# Substitutions in a nanobody against a Kribbella PD-(D/E)XK nuclease superfamily protein

Target, a PD-(D/E)XK nuclease superfamily protein from Kribbella (possibly one domain): MNFGIAMSTLAGENPLALKLYLLTRTGNVDYDEAAAMVVAACELWPARAIAAASHAAEPDAEWTSPNHSTCDLIGLAAEGITPRVLLIDVKGC

Starting nanobody, numbered sequentially: EVQLVESGGGTVQPGGSLRLSCEVSGTDVDKADVGWDRQAPGKQRELVATIIGKDVIYYADSVKGRFAISRDKDKNTVYLEMNNLKPEDTAVYYCDVNAYDKKSRRFSDSWGQGTQVTVSS

The predicted pose of the binder on its target:
Amino acid sequence: MNFGIAMSTLAGENPLALKLYLLTRTGNVDYDEAAAMVVAACELWPARAIAAASHAAEPDAEWTSPNHSTCDLIGLAAEGITPRVLLIDVKGC
Amino acid sequence: EVQLVESGGGTVQPGGSLRLSCEVSGTDVDKADVGWDRQAPGKQRELVATIIGKDVIYYADSVKGRFAISRDKDKNTVYLEMNNLKPEDTAVYYCDVNAYDKKSRRFSDSWGQGTQVTVSS
């Protein structure tokens, strides 16, 4: 059981539950580049830093700049999820 | 197949230091998220430190300033330097690797068997 942490009495007060952010490129996205990412992080700026650090994040600068990508809070991660990229939408074909 | 072998655990006095090592085969430590978790008896497994992607590093609040994570591309090894150890650091420490495969578009987690760290007088 990867989610053996069940210690919060209130969902919004559980320090182990990270926020989920959807980052989306707003400009041109080339073939085989990531167009979007879902990231678990404590706050918005850490989410952008995690996305930019991903080995799928080329060019890196597109993920850290609000001019080139959006970053929206979309929910909370399951308990026990650590800071990370959870999903990458790669422009293919 | 990804395989991880931890070493470097042991028993030390409070205030002491240890260096944990994790030798990885089957994937490049330089191209995966790497980290250390720990589990104390009767407690849930918790993140200690991680390097996410190329260069984002997180530490648990309880170890900030005392522990340092790093990796060595040439030896394909992940390290945890633990300084100023406290009794509450007593746990089994697990190395973990989370790799993304662009072809399959899937993440895969791997972890080792763990190494015991005991801090007692």

All structures and binding outcomes here are computed predictions, with no measured affinities behind them.

## Variant 1

Gly53Leu + Lys54Ser sent computed binding far below that of the starting design. In CDR2, Gly53 had grazed target Ala53 and His55, while Lys54 had hydrogen-bonded to the target backbone and formed a salt bridge with target Asp60. No reliable pose emerged. Crowding by leucine or loss of the lysine contacts could have been responsible.

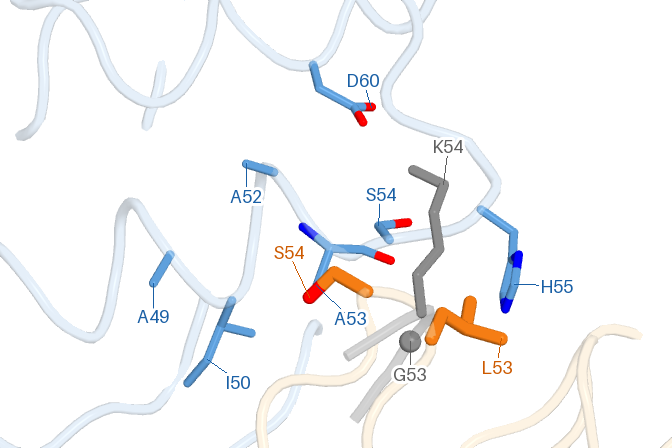
Gly53Leu + Lys54Ser overlaid on the earlier pose near target Ala53, His55 and Asp60, with old side chains gray, new ones orange and target residues blue. These views use one predicted model apiece and draw its polar contacts as dashes; only those that persist from model to model count as bonds in the text.

## Variant 2

Asp28Ser + Phe107Asn was far less likely to bind, by the model, which could not place it confidently. Asp28 in CDR1 had made no lasting contact, but Phe107 in CDR3 had rested on target strand residues Val85, Leu86 and Ile88. A small polar amide suits that hydrophobic surface poorly, making Phe107Asn the likelier cause.

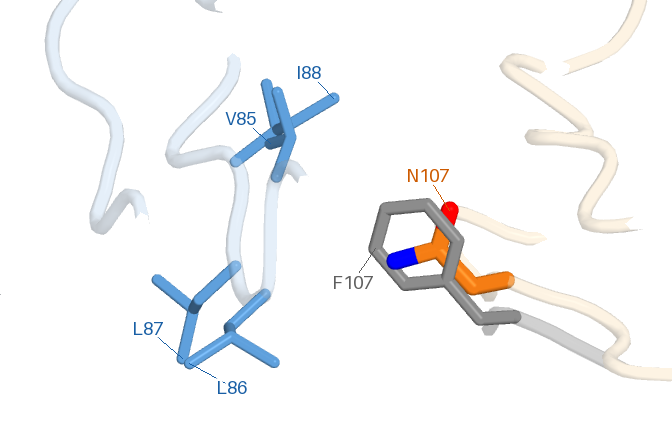
Phe107Asn beside target Val85, Leu86 and Ile88.

## Variant 3

With Tyr58Met + Asp96Asn, computed binding went up, and this variant became the working design. Met58 in CDR2 lay against target Ile50 and Pro83, as tyrosine had. Position 96 in CDR3 lost its charge and still had no steady partner, while binder Arg105 gained contact with target Cys93. Flexible methionine may have fitted the hydrophobic patch better, but neither substitution was tested alone.

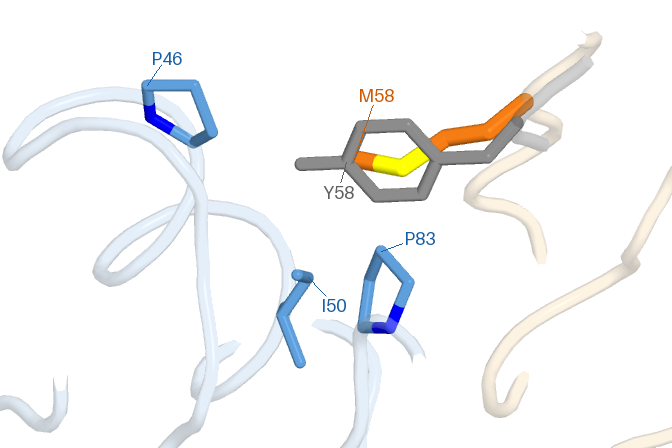
Tyr58Met beside target Ile50 and Pro83.

## Variant 4

Gly53Tyr + Asp109Trp scored far below the working design and had no dependable pose. It put a large ring where glycine had lain close to target Ala53 and His55, and removed the salt bridge from CDR3 Asp109 to target Arg84. Either change could have disrupted the interface.

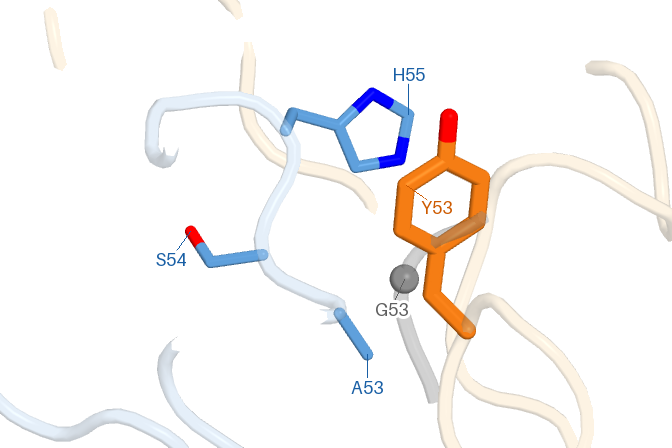
Gly53Tyr beside target Ala53, Ser54 and His55.

## Variant 5

Computed binding fell sharply with Ile52Leu + Gly53Asp, and the complex could not be modelled with confidence. Ile52 in CDR2 had contacted target Ile50 and Pro83. Leucine preserved its hydrophobic character, so the charge and added bulk at position 53 seemed the more probable cause.

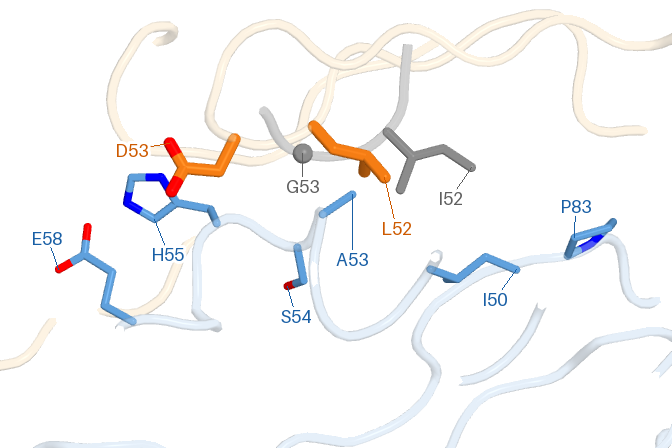
Ile52Leu + Gly53Asp near target Ile50, Ala53, His55 and Pro83.

## Variant 6

The model rated Asp30Ser + Phe107Pro much less likely to bind and settled on no pose. Asp30 in CDR1 had formed a backbone hydrogen bond to target His55, which serine could in principle retain. Proline removed the ring covering target Val85, Leu86 and Ile88, and may also have distorted CDR3.

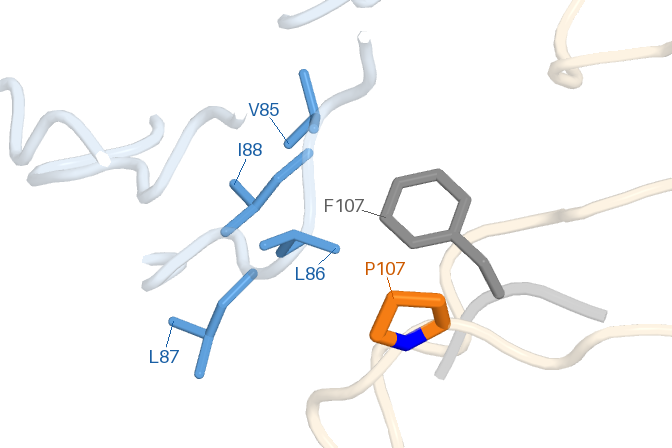
Phe107Pro beside target Val85, Leu86 and Ile88.

## Variant 7

Lys54Thr alone lowered computed binding steeply. Threonine retained the main-chain hydrogen bond with target Ala53, but lost lysine's bonds to the backbone of target Ala52 and Ser54, its packing on Ala53 and His55, and the Asp60 salt bridge. Binder Ala32 gained a backbone bond to target His55, and binder Arg105 left target Cys93. In this pose, lysine's reach and charge apparently mattered.

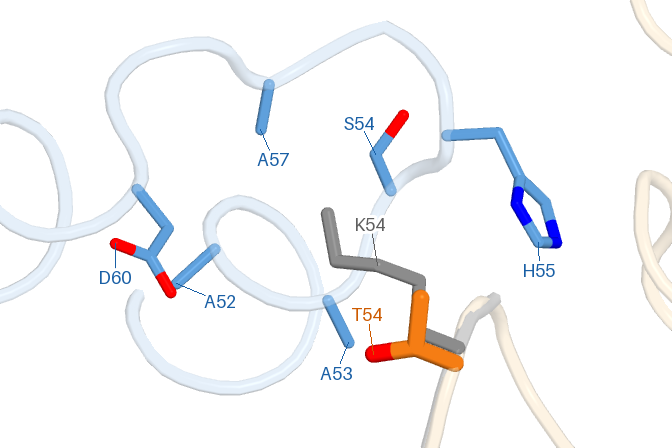
Lys54Thr near target Ala52, Ala53, Ser54, His55 and Asp60.

## Variant 8

Ile52Trp scored above the working design and replaced it. Isoleucine had touched target Ile50 and Pro83, whereas the broader indole spanned helix residues Ile50 and Ala53 and strand residue Arg84.

The pose shifted. Binder Asp33 settled against target Ser54 and His55, and framework Asp37 hydrogen-bonded to target Thr82. Binder Asp30, Lys54 and Val56 gave up contacts with target His55, Ser54 and Ala49, respectively. The wider packing and new polar contacts presumably outweighed these losses.

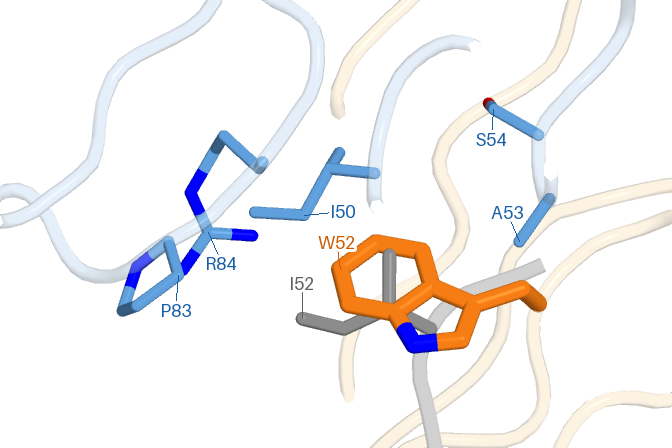
Ile52Trp among target Ile50, Ala53, Pro83 and Arg84.

## Variant 9

Tyr100Lys made binding far less likely, by the model. The CDR3 tyrosine had covered target Ile88 and Val90, but lysine only brushed target Asp32 and His55. Binder Asn98 lost its bond to the backbone of target Val85, and binder Phe107 moved from target Val85 and Leu86 toward Ala56 and Val90. The ring therefore seemed to help hold CDR3 along the hydrophobic strand.

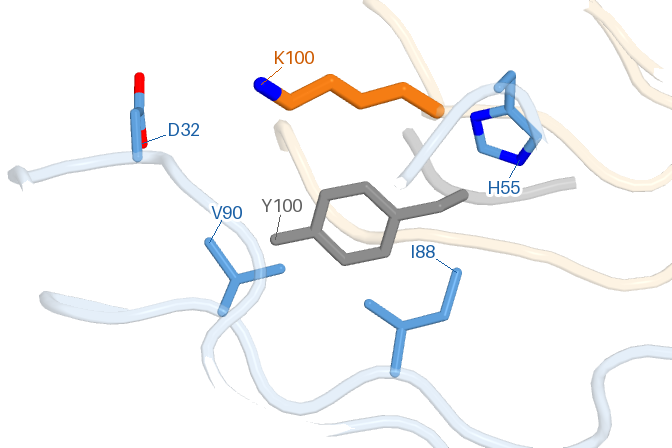
Tyr100Lys near target Asp32, His55, Ile88 and Val90.

## Variant 10

Asp33Leu caused a large drop in computed binding and left no credible pose. Since the shift, this CDR1 aspartate had both contacted and hydrogen-bonded to target loop residues Ser54 and His55. Leucine is similar in size, but its side chain cannot form hydrogen bonds, suggesting that the loop needed a polar partner.

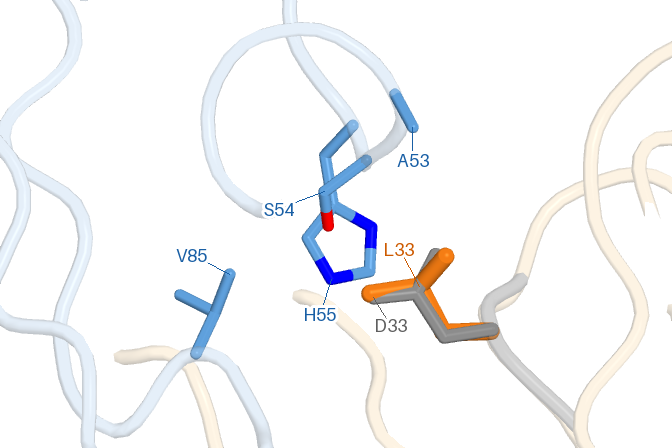
Asp33Leu overlaid on the earlier pose near target Ser54 and His55.

## Variant 11

Val56Arg + Lys102His scored well below the working design, with no reliable placement on the target. Val56 in CDR2 had sat against target Ala53, while Lys102 in CDR3 had only skimmed target Asp32 and Ala57. A long, charged arginine probably fitted the small nonpolar contact badly, although histidine may have contributed.

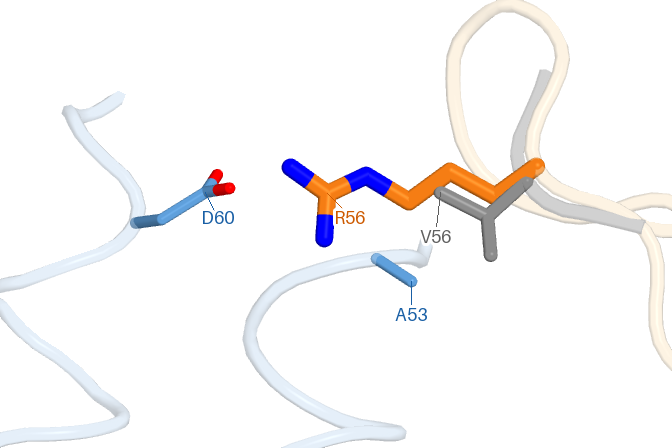
Val56Arg overlaid on the earlier pose near target Ala53 and Asp60.

## Variant 12

Computed binding went down with Val56Ile + Asn96Ser. Isoleucine kept the contact with target Ala53 and reached Phe3, and binder Met58 picked up target Leu10. However, Asn96 hydrogen-bonded to target Arg84 in the working design, and the shorter serine scarcely reached it. That loss may have outweighed the added packing.

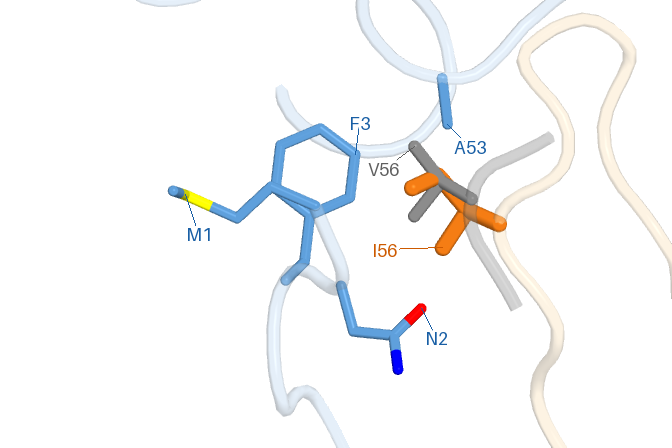
Val56Ile beside target Phe3 and Ala53.

## Variant 13

Lys54Thr + Tyr59Phe raised computed binding and was carried forward as the working design. Thr54 gave up lysine's salt bridge to target Asp60 and its bond to the backbone of target Glu58. It kept the packing and main-chain bond with target Ala53 and added another hydrogen bond to that residue's backbone. Neither residue at CDR2 position 59 contacted the target steadily.

Lys54Thr had fared badly in variant 7. The pose adopted with Trp52 may have suited a short hydroxyl side chain better, but a contribution from Phe59 could not be excluded.

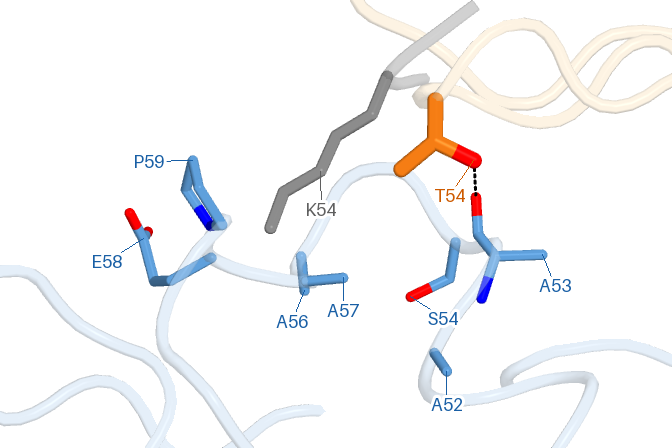
Lys54Thr near target Ala53, Ser54 and Glu58.

## Variant 14

Ile57Thr + Asn98Ala was less likely to bind, by the model. Position 57 in CDR2 had no stable target contact before or after. Asn98 in CDR3 had linked target His55 and the Val85 backbone through hydrogen bonds, whereas alanine only grazed His55. Losing that link was the more plausible explanation.

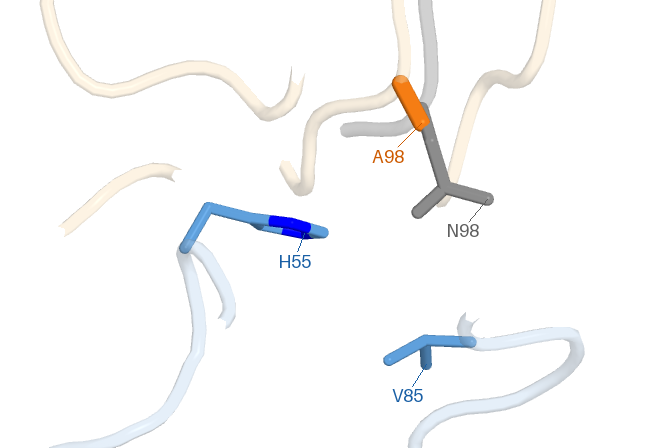
Asn98Ala beside target His55 and Val85.

## Variant 15

Gly53Ser + Phe59Tyr scored far below the working design. Ser53 gained a hydrogen bond to the backbone of target His55, while binder Asp33 lost its own bond to that backbone and bonded to target Ser54 and His55 instead. Binder Phe107 also lost contact with His55, and the restored Tyr59 only brushed target Met7. Even serine may have disturbed the fit around this loop, though the reversion at position 59 could have shared the cost.

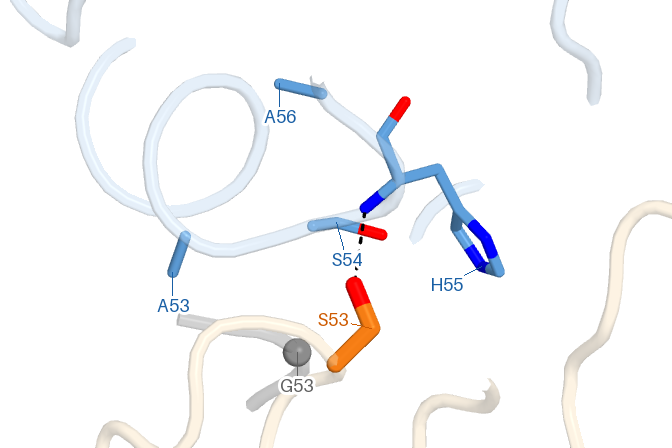
Gly53Ser beside target Ala53, Ser54 and His55.

## Variant 16

With Gly53Pro + Arg105Ser, computed binding dropped heavily and no trustworthy pose remained. Proline constrained the CDR2 backbone next to target Ala53, Ser54 and His55, while serine removed the salt bridge between CDR3 Arg105 and target Asp32. The two effects could not be separated.

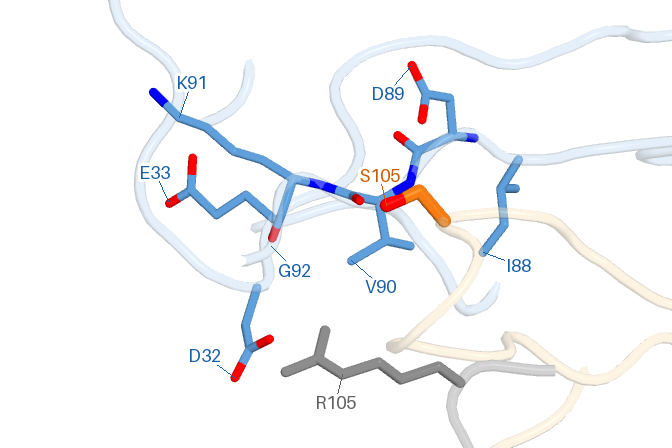
Arg105Ser overlaid on the earlier pose near target Asp32 and Val90.

## Variant 17

Gly53Arg + Tyr100Asp left the nanobody far less likely to bind, by the model, and its position unresolved. Arginine added bulk beside target Ala53, Ser54 and His55. Aspartate replaced the ring on target Ile88 and Val90 with a charge, much as lysine had in variant 9.

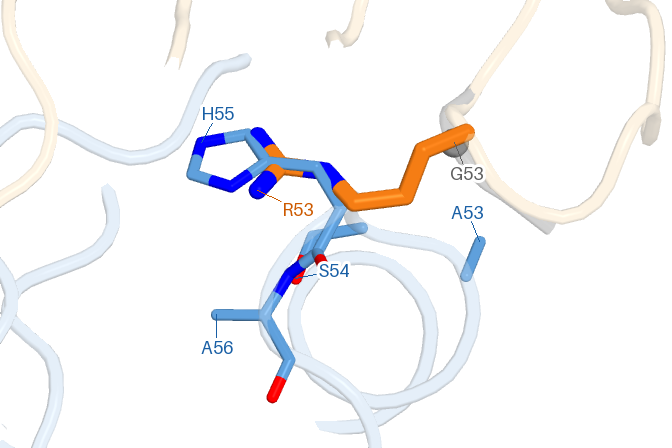
Gly53Arg overlaid on the earlier pose near target Ala53, Ser54 and His55.

## Final design and the target's preferences

Variant 13 was the best overall, carrying Ile52Trp + Lys54Thr + Tyr58Met + Tyr59Phe + Asp96Asn. It scored far above the starting design, and its interface was predicted with moderate confidence.

Final sequence: EVQLVESGGGTVQPGGSLRLSCEVSGTDVDKADVGWDRQAPGKQRELVATIWGTDVIMFADSVKGRFAISRDKDKNTVYLEMNNLKPEDTAVYYCNVNAYDKKSRRFSDSWGQGTQVTVSS

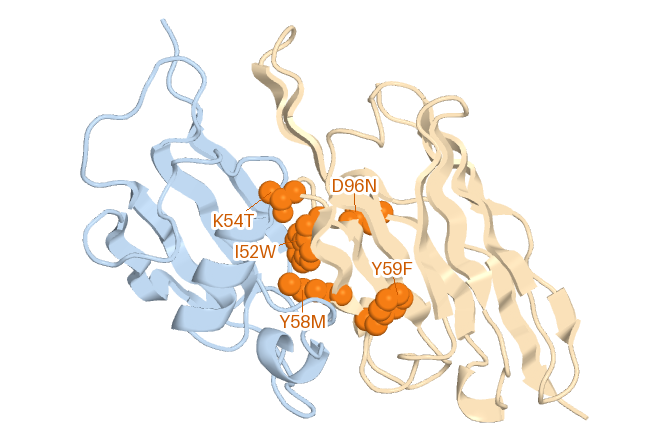
The final complex, with the target pale blue, the binder pale orange and side chains that differ from the start as orange spheres.

The predictions favored aromatic side chains on the target's nonpolar surfaces: binder Trp52 between target Ile50 and Arg84, Tyr100 on target Ile88 and Val90, and Phe107 along target Val85 to Ile88. Compact binder Val56 and Thr54 met target Ala53, with threonine favored only alongside Trp52 and Phe59.

Polar partners were preferred around this core. Binder Asp33 and Asn98 hydrogen-bonded to target His55, binder Asp37, Asn96 and Asp109 engaged target Arg84, and binder Arg105 paired with target Asp32. Single substitutions supported Trp52, Tyr100 and Asp33 directly, while the other assignments rested on paired substitutions or modelled contacts.

The predictions argued against a hydrophobic residue at binder position 33, a charge at 100, loss of the ring at 107, and shortening Asn96 or Asn98. They also favored keeping binder Gly53, since every variant that replaced it fared far worse, although each carried a second substitution.